# Mutating a minibinder against a Poribacteria Pab87-related domain

The target's only tryptophan lay in a site built from strands and loops, among aromatic, aliphatic and polar neighbours. That target was the peptidase S12 Pab87-related C-terminal domain-containing protein of a Poribacteria bacterium, possibly just one domain of it.

Target sequence: MHHQGGQTLTALRLEQKSVEQINTATYSDYVGEYDYGHGAILTITKEGGQLLAQMTGQPKFEIFPESETKFFWKVVNAQVTFVKNNKGNISKIIHHQAGAEIQAPKIK

The starting binder, a 77-residue minibinder: SEEELIKELLEEMVKFMKEKGVSDEEIEELKEDIKNLVIEFIKENPASKEEILLFFKSDLRFMYVILMDKLEKRKSQ

Predicted starting complex, target first:
Amino acid sequence: MHHQGGQTLTALRLEQKSVEQINTATYSDYVGEYDYGHGAILTITKEGGQLLAQMTGQPKFEIFPESETKFFWKVVNAQVTFVKNNKGNISKIIHHQAGAEIQAPKIK
Amino acid sequence: SEEELIKELLEEMVKFMKEKGVSDEEIEELKEDIKNLVIEFIKENPASKEEILLFFKSDLRFMYVILMDKLEKRKSQ
Repeated sequence: MHHQGGQTLTALRLEQKSVEQINTATYSDYVGEYDYGHGAILTITKEGGQLLAQMTGQPKFEIFPESETKFFWKVVNAQVTFVKNNKGNISKIIHHQAGAEIQAPKIK
Repeated sequence: SEEELIKELLEEMVKFMKEKGVSDEEIEELKEDIKNLVIEFIKENPASKEEILLFFKSDLRFMYVILMDKLEKRKSQ
């Protein structure tokens, strides 16, 4: 006799959904300010388990995980990668957009 | 039309650059680079005209950084 209890299947689906979530424990490591030069600072904040990005004088937008360290905007075709230094601390981002690459050191 | 959208985005970028103190000579030096960025932005962001304009205005600072880096590289060569 096989068991097809919906409660068992429901528990497995909920557990799989939780496992599929990106590990957000590192999000607080990404919070800070990143200096693009020319007076442009990208500010990363964490709100409700989400990362938000705000360029100087521009609106705040949510960025979404492509991996634990790579995030993208949905409003424009742009991506940032958070990069660790030799001590394991986030030291910069690499921003990709419009065929360009900007490295922005973390300043706070 | 796409031509009208390109014109509007060019005007927004030039306006922003002037507000940041970029000279007319520097803007002329970058005119093809600005045009290429605008065209690429439209290509990479398929959306309504209104949405593209809104998103471009929200991305002016990044485009400015790209353009200033290009200008600096040309001056340092």

Every structure and binding effect described here was inferred by computation, and none was observed.

The binder began with its third helix against the site, placing Phe62 on the target's Tyr36 and His95. All mutations were made in the binder, and each mutant was built from and compared with the reference, the best design so far.

## p.Leu37Tyr, p.Met68Glu and p.Glu72Gln

This mutant was predicted to bind worse. Glu68 added a hydrogen bond to the target's His38, while Gln72 had no steady contact, and Tyr37 settled on target Ala98. However, the binder shifted and lost its hold on the target's Val75, Val76 and Asn77, which may have outweighed those gains.

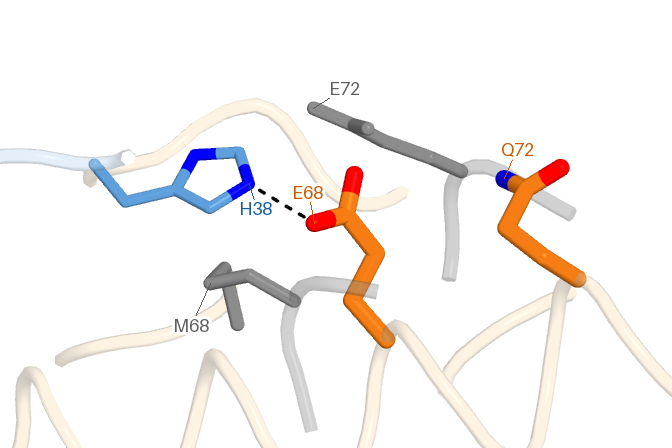
p.Met68Glu and p.Glu72Gln beside target His38, with old side chains gray, new ones orange and target residues blue. In every panel, a dashed line is a polar contact in that particular model; the discussion ignores those that don't recur across predictions.

## p.Glu44Lys and p.Val65Phe

Together these were predicted to weaken binding greatly, and no reliable pose emerged. Val65 had rested against the target's His38 and Ile102, where a phenyl ring may have been too bulky. The charge reversal at binder position 44, near target Asn77, could also have contributed.

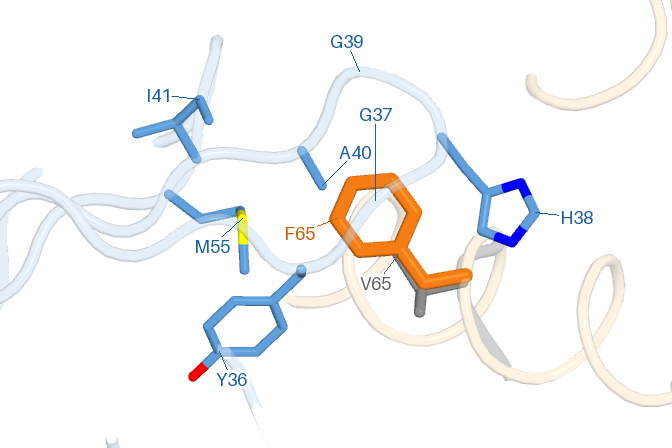
p.Val65Phe, laid onto the earlier pose, near target Tyr36, His38 and Ala40.

## p.Phe41Met and p.Phe62Asn

This pair was expected to hurt badly, and the binder could not be placed with confidence. Phe41 had covered the target's Val76, and Phe62 its Tyr36 and His95. Small, polar asparagine was probably a poor substitute for a broad ring, although both rings disappeared at once.

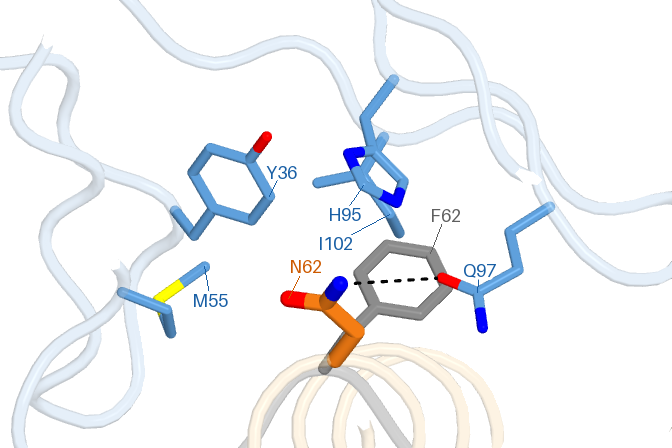
p.Phe62Asn among target Tyr36, Met55 and His95.

## p.Val65Ile and p.Met68Leu

Far weaker binding was predicted, again without a trustworthy pose. Both original residues had touched the target's His38. Since the replacements stayed hydrophobic, shape seemed the likelier problem: isoleucine adds a carbon, and leucine branches where methionine is slender and flexible.

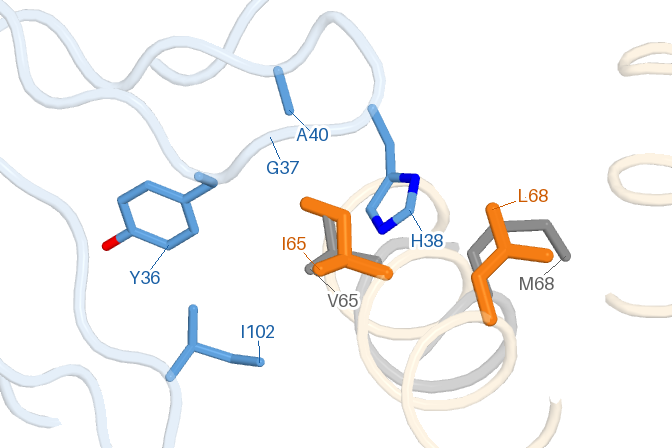
p.Val65Ile and p.Met68Leu near target Tyr36, His38 and Ile102.

## p.Leu60Val, p.Phe62Glu and p.Tyr64His

These mutations were predicted to weaken binding. His64 still lay on the target's His38, and Val60 gave up only a marginal contact. Glu62 touched target Met55 in place of Tyr36 and His95, and the pose moved. A carboxylate presumably suited this largely nonpolar patch less than the ring had.

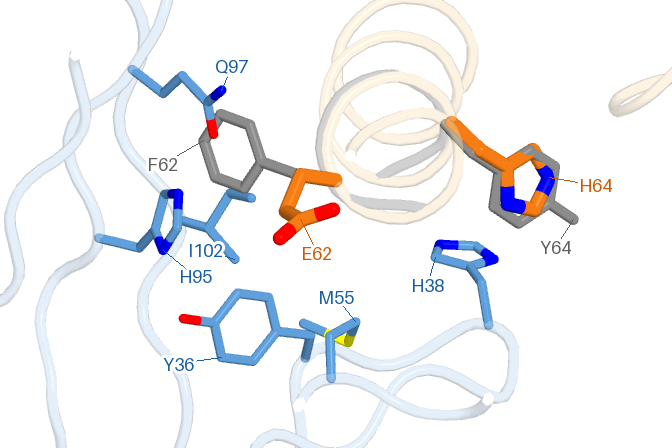
p.Phe62Glu and p.Tyr64His near target Tyr36, His38 and Met55, with the old binder laid onto the new pose.

## p.Met13Leu, p.Asn45Gln and p.Asp69Tyr

This mutant was predicted to bind better and became the reference. Leu13 stayed off the interface, Gln45 lost the hydrogen bond Asn45 had made to the backbone of target Asn77, and Tyr69 merely grazed target Glu101. The benefit may have been indirect, as binder Phe62 gained target Leu42 and binder Ile66 gained target Gln97.

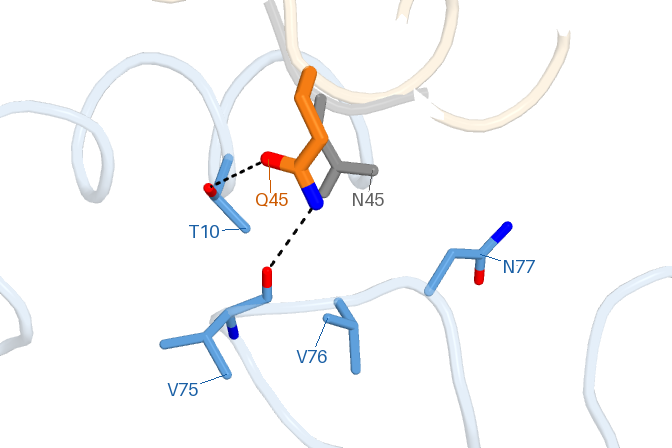
p.Asn45Gln near target Val75, Val76 and Asn77, with the old binder laid onto the new pose.

## p.Asp59Met, p.Leu60Gln and p.Ile66Ala

A large loss of binding was predicted. Met59 touched the target's Gln97 but could not reproduce the aspartate's hydrogen bond, and Gln60 remained peripheral. Ala66 seemed too short to cover target Gln97 and Ala100. The binder shifted, pulling Phe62 off the target's Leu42, Met55 and Trp73.

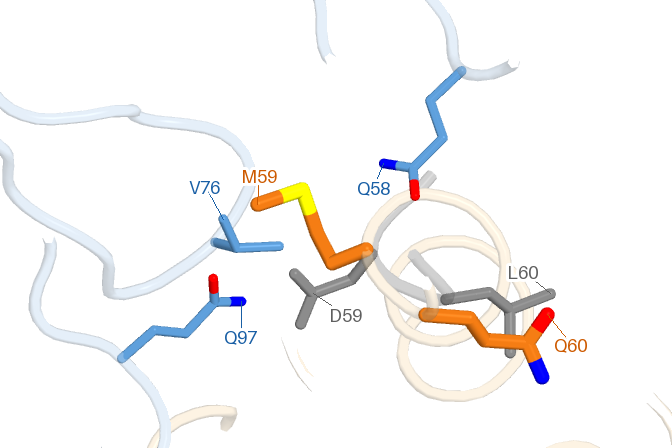
p.Asp59Met and p.Leu60Gln near target Gln58, Val76 and Gln97.

## p.Asp59Val and p.Ile66Thr

These two were expected to hurt. Val59 lacked the hydrogen bond to target Gln97, and the smaller, more polar Thr66 only brushed target Ala100 and Ile102. In the altered pose, binder Phe62 left the target's Tyr36, Leu42 and Met55, suggesting that its seating depended on its neighbours.

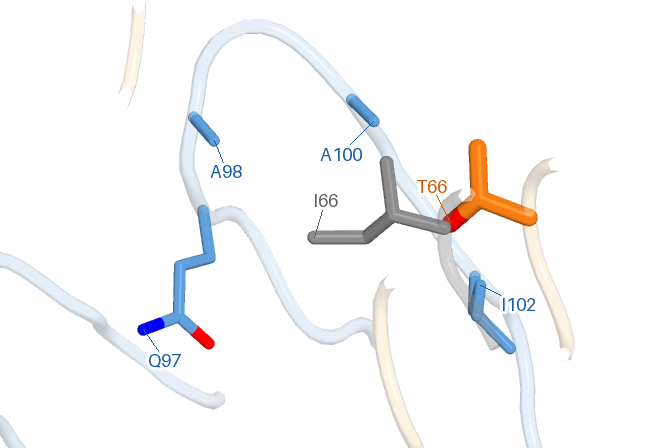
p.Ile66Thr beside target Gln97, Ala100 and Ile102.

## p.Glu40Arg, p.Gln45Glu and p.Ile66Phe

The mutant was predicted to bind far worse and had no dependable pose. Binder Glu40 and Gln45 had made little or no contact, whereas Ile66 had sat on the target's Gln97 and Ala100. Crowding by phenylalanine was plausible, but inseparable from the charge changes.

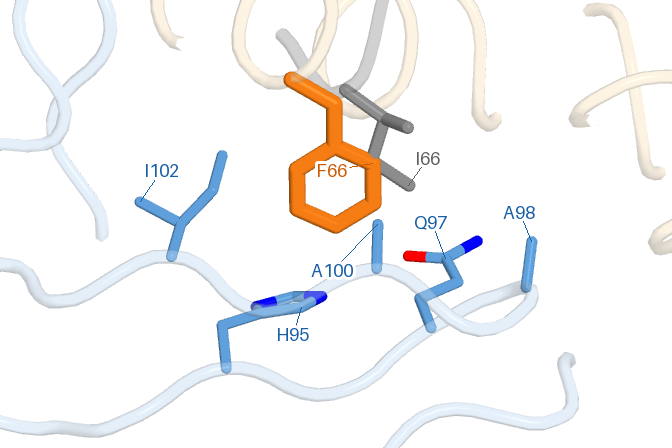
p.Ile66Phe near target His95, Gln97 and Ala100.

## p.Phe55Leu and p.Ser58Gln

This pair was predicted to strengthen binding, and both were carried forward. Leu55 preserved the contact with target Val75 and added target Leu9. The binder's new Gln58 kept a backbone hydrogen bond to the target's own Gln58, while its longer side chain reached target Pro59 as well as Phe61. Broader packing probably explained the gain.

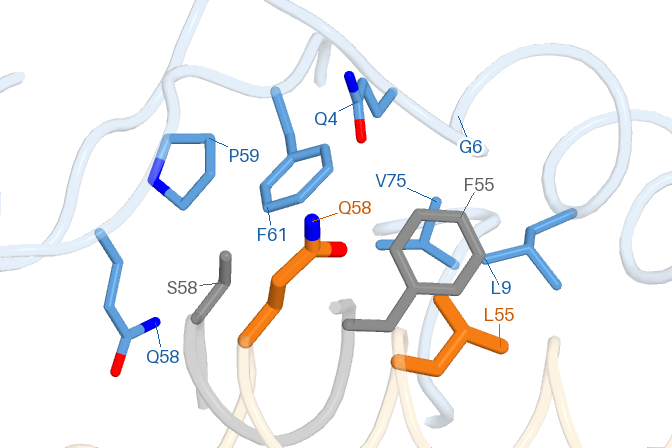
p.Phe55Leu and p.Ser58Gln near target Leu9, Pro59, Phe61 and Val75.

## p.Glu8Ala, p.Arg61Gly and p.Met63Phe

Binding was predicted to weaken. Ala8 was away from the target, and Phe63 scarcely met target Gln97. Gly61 surrendered the arginine's contacts with the target's Ala40, Met55 and Thr56. The hydrogen bond from binder Asp59 to target Gln97 also vanished, so no single mutation could be blamed.

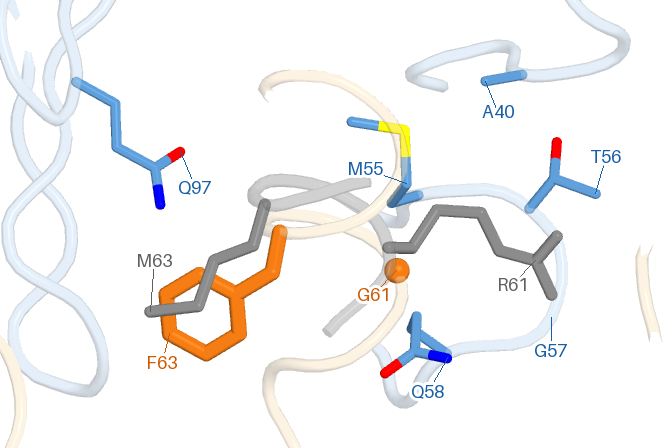
p.Arg61Gly and p.Met63Phe near target Met55, Thr56, Gln58 and Gln97.

## p.Val65Leu and p.Met68Arg

The combination was expected to hurt. Arg68 lay on the target's His38 as methionine had, but Leu65 traded target Ile102 for His38 and Ala40. Binder Phe62 also lost target Leu42, consistent with a larger residue at position 65 disturbing a close fit.

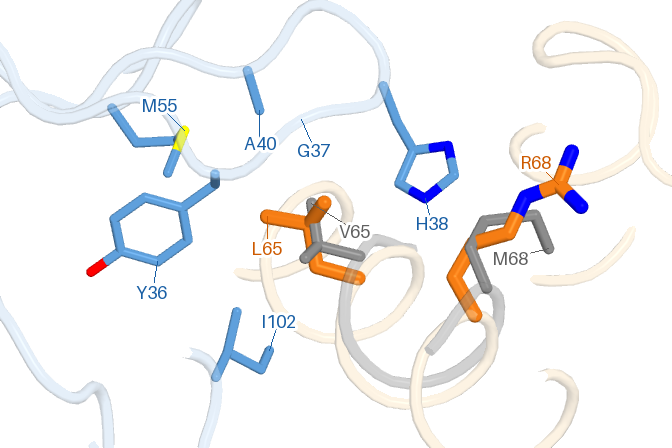
p.Val65Leu and p.Met68Arg near target Tyr36, His38, Ala40 and Ile102.

## p.Asp59Leu, p.Lys70Phe and p.Glu72Asp

Stronger binding was predicted, making this the new reference. Leu59 exchanged the hydrogen bond with target Gln97 for packing against the target's Phe61 and Val75. Phe70 covered target Ala100, where lysine had only skimmed Ala98, and Asp72 retained the hydrogen bond to target His38. The added nonpolar contact apparently more than repaid the lost bond.

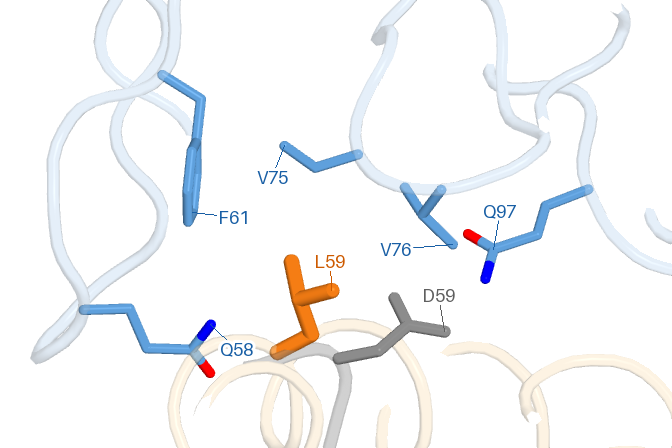
p.Asp59Leu among target Phe61, Val75, Val76 and Gln97.

## p.Glu44Lys and p.Phe70Leu

This mutant was predicted to bind worse. Lys44 moved onto the target's Asn77, but Leu70 lost the ring's contact with target Ala100. Binder Val65 and Ile66 also slipped off target Ile102 and Ala100, respectively, so the ring may have steadied that end of the helix.

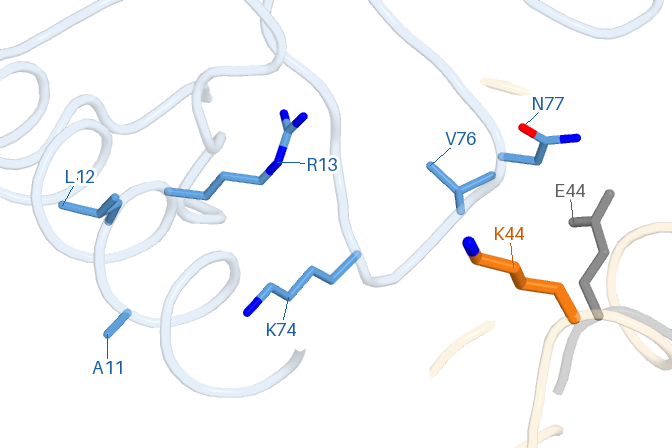
p.Glu44Lys near target Arg13, Val76 and Asn77.

## p.Leu59Tyr, p.Val65Ile and p.Tyr69Lys

These were expected to hurt severely, even though Tyr59 extended to the target's Trp73 and Val76. Ile65 swapped target Ile102 for Ala40. Lys69 bonded to the backbone of target Tyr36 but abandoned Ala100 and Glu101, which the tyrosine had by then come to cover. Thinner packing along that strand may have dominated.

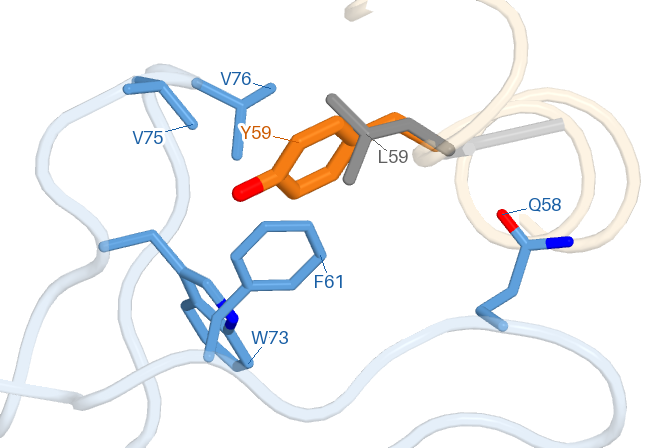
p.Leu59Tyr among target Phe61, Trp73, Val75 and Val76.

## p.Gln58Glu, p.Leu59Ala and p.Phe62Leu

The prediction was for much weaker binding. Glu58 kept the glutamine's contacts, but Ala59 no longer reached the target's Phe61 and Val75. Leu62 held target Trp73 while losing Leu42, Met55 and His95. Shrinking both side chains probably left the hydrophobic centre underfilled.

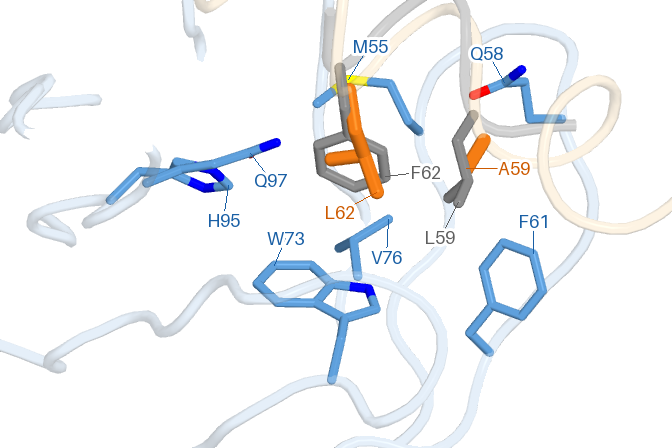
p.Phe62Leu and p.Leu59Ala near target Met55, Phe61, Trp73 and His95.

## p.Arg61Gly and p.Ile66Val

The pair was predicted to strengthen binding and was adopted as the reference. Val66 preserved packing on the target's Gln97 and Ala100. Gly61 shed the arginine's side-chain contacts but, unlike before, kept the backbone hydrogen bond to target Gln58. Binder Lys57 gained one to the same residue, and binder Glu44 bonded to target Asn77. The effect of glycine thus seemed to depend on the surrounding sequence.

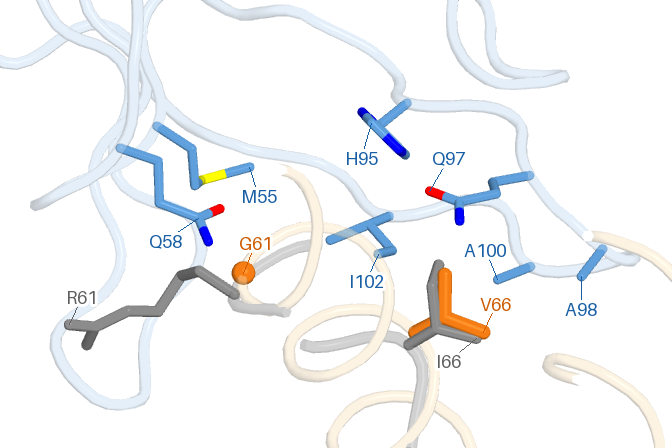
p.Arg61Gly and p.Ile66Val near target Met55, Gln58, Gln97 and Ala100.

## p.Leu60Tyr and p.Met68Gln

This mutant was predicted to bind far worse. Tyr60 made a backbone hydrogen bond to target Gln58, which leucine had hardly touched, and Gln68 stayed against target His38. The contacts did not explain the decline.

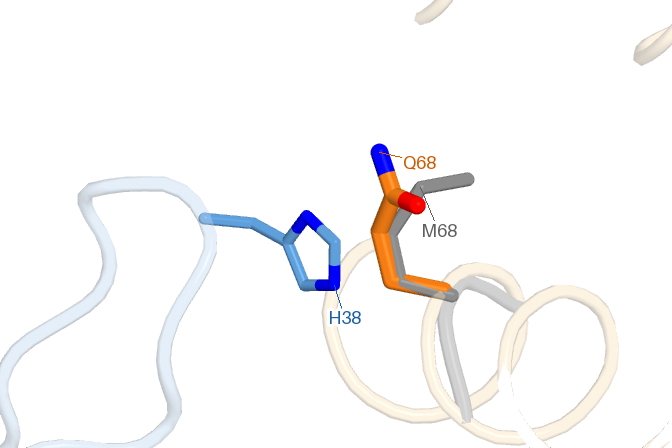
p.Met68Gln beside target His38.

## The resulting binder and its site

The best design overall was the mutant that introduced p.Arg61Gly with p.Ile66Val. It also carried p.Met13Leu, p.Asn45Gln, p.Phe55Leu, p.Ser58Gln, p.Asp59Leu, p.Asp69Tyr, p.Lys70Phe and p.Glu72Asp. It was predicted to bind far better than the start, with a confidently modelled interface.

Its sequence: SEEELIKELLEELVKFMKEKGVSDEEIEELKEDIKNLVIEFIKEQPASKEEILLLFKQLLGFMYVVLMYFLDKRKSQ

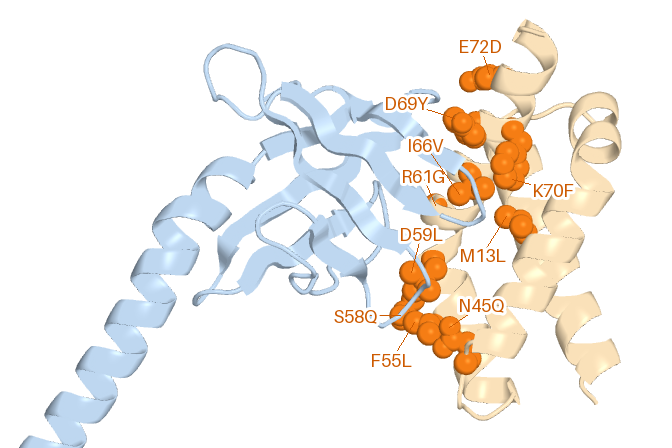
The final complex, with the target pale blue, the binder pale orange and side chains that differ from the start as orange spheres.

Because mutations came in groups, each positional preference remained an inference. The predictions favored a hydrophobic face on the binder's third helix, centred on Phe62 against the target's Met55, Trp73, Val76 and His95. Beside it, they favored leucines at binder positions 55 and 59 over target Phe61 and Val75. Compact valines suited positions 65 and 66, and aromatic rings at 69 and 70 covered the target strand around Ala100.

At the edges, the favored design surrounded target His38 with Tyr64, Met68 and Asp72, and reached target Pro59 with a glutamine at position 58. It offered backbone hydrogen bonds to target Gln58, while its Glu44 and Gln45 bonded to target Asn77 and the Val75 backbone, respectively.

The predictions argued against losing the ring at binder position 62, enlarging Val65, replacing Leu60 or Met68, or putting alanine, threonine or phenylalanine at 66. Overall, they favored nonpolar side chains of well-matched size over extra bulk or an added hydrogen bond gained at the expense of packing.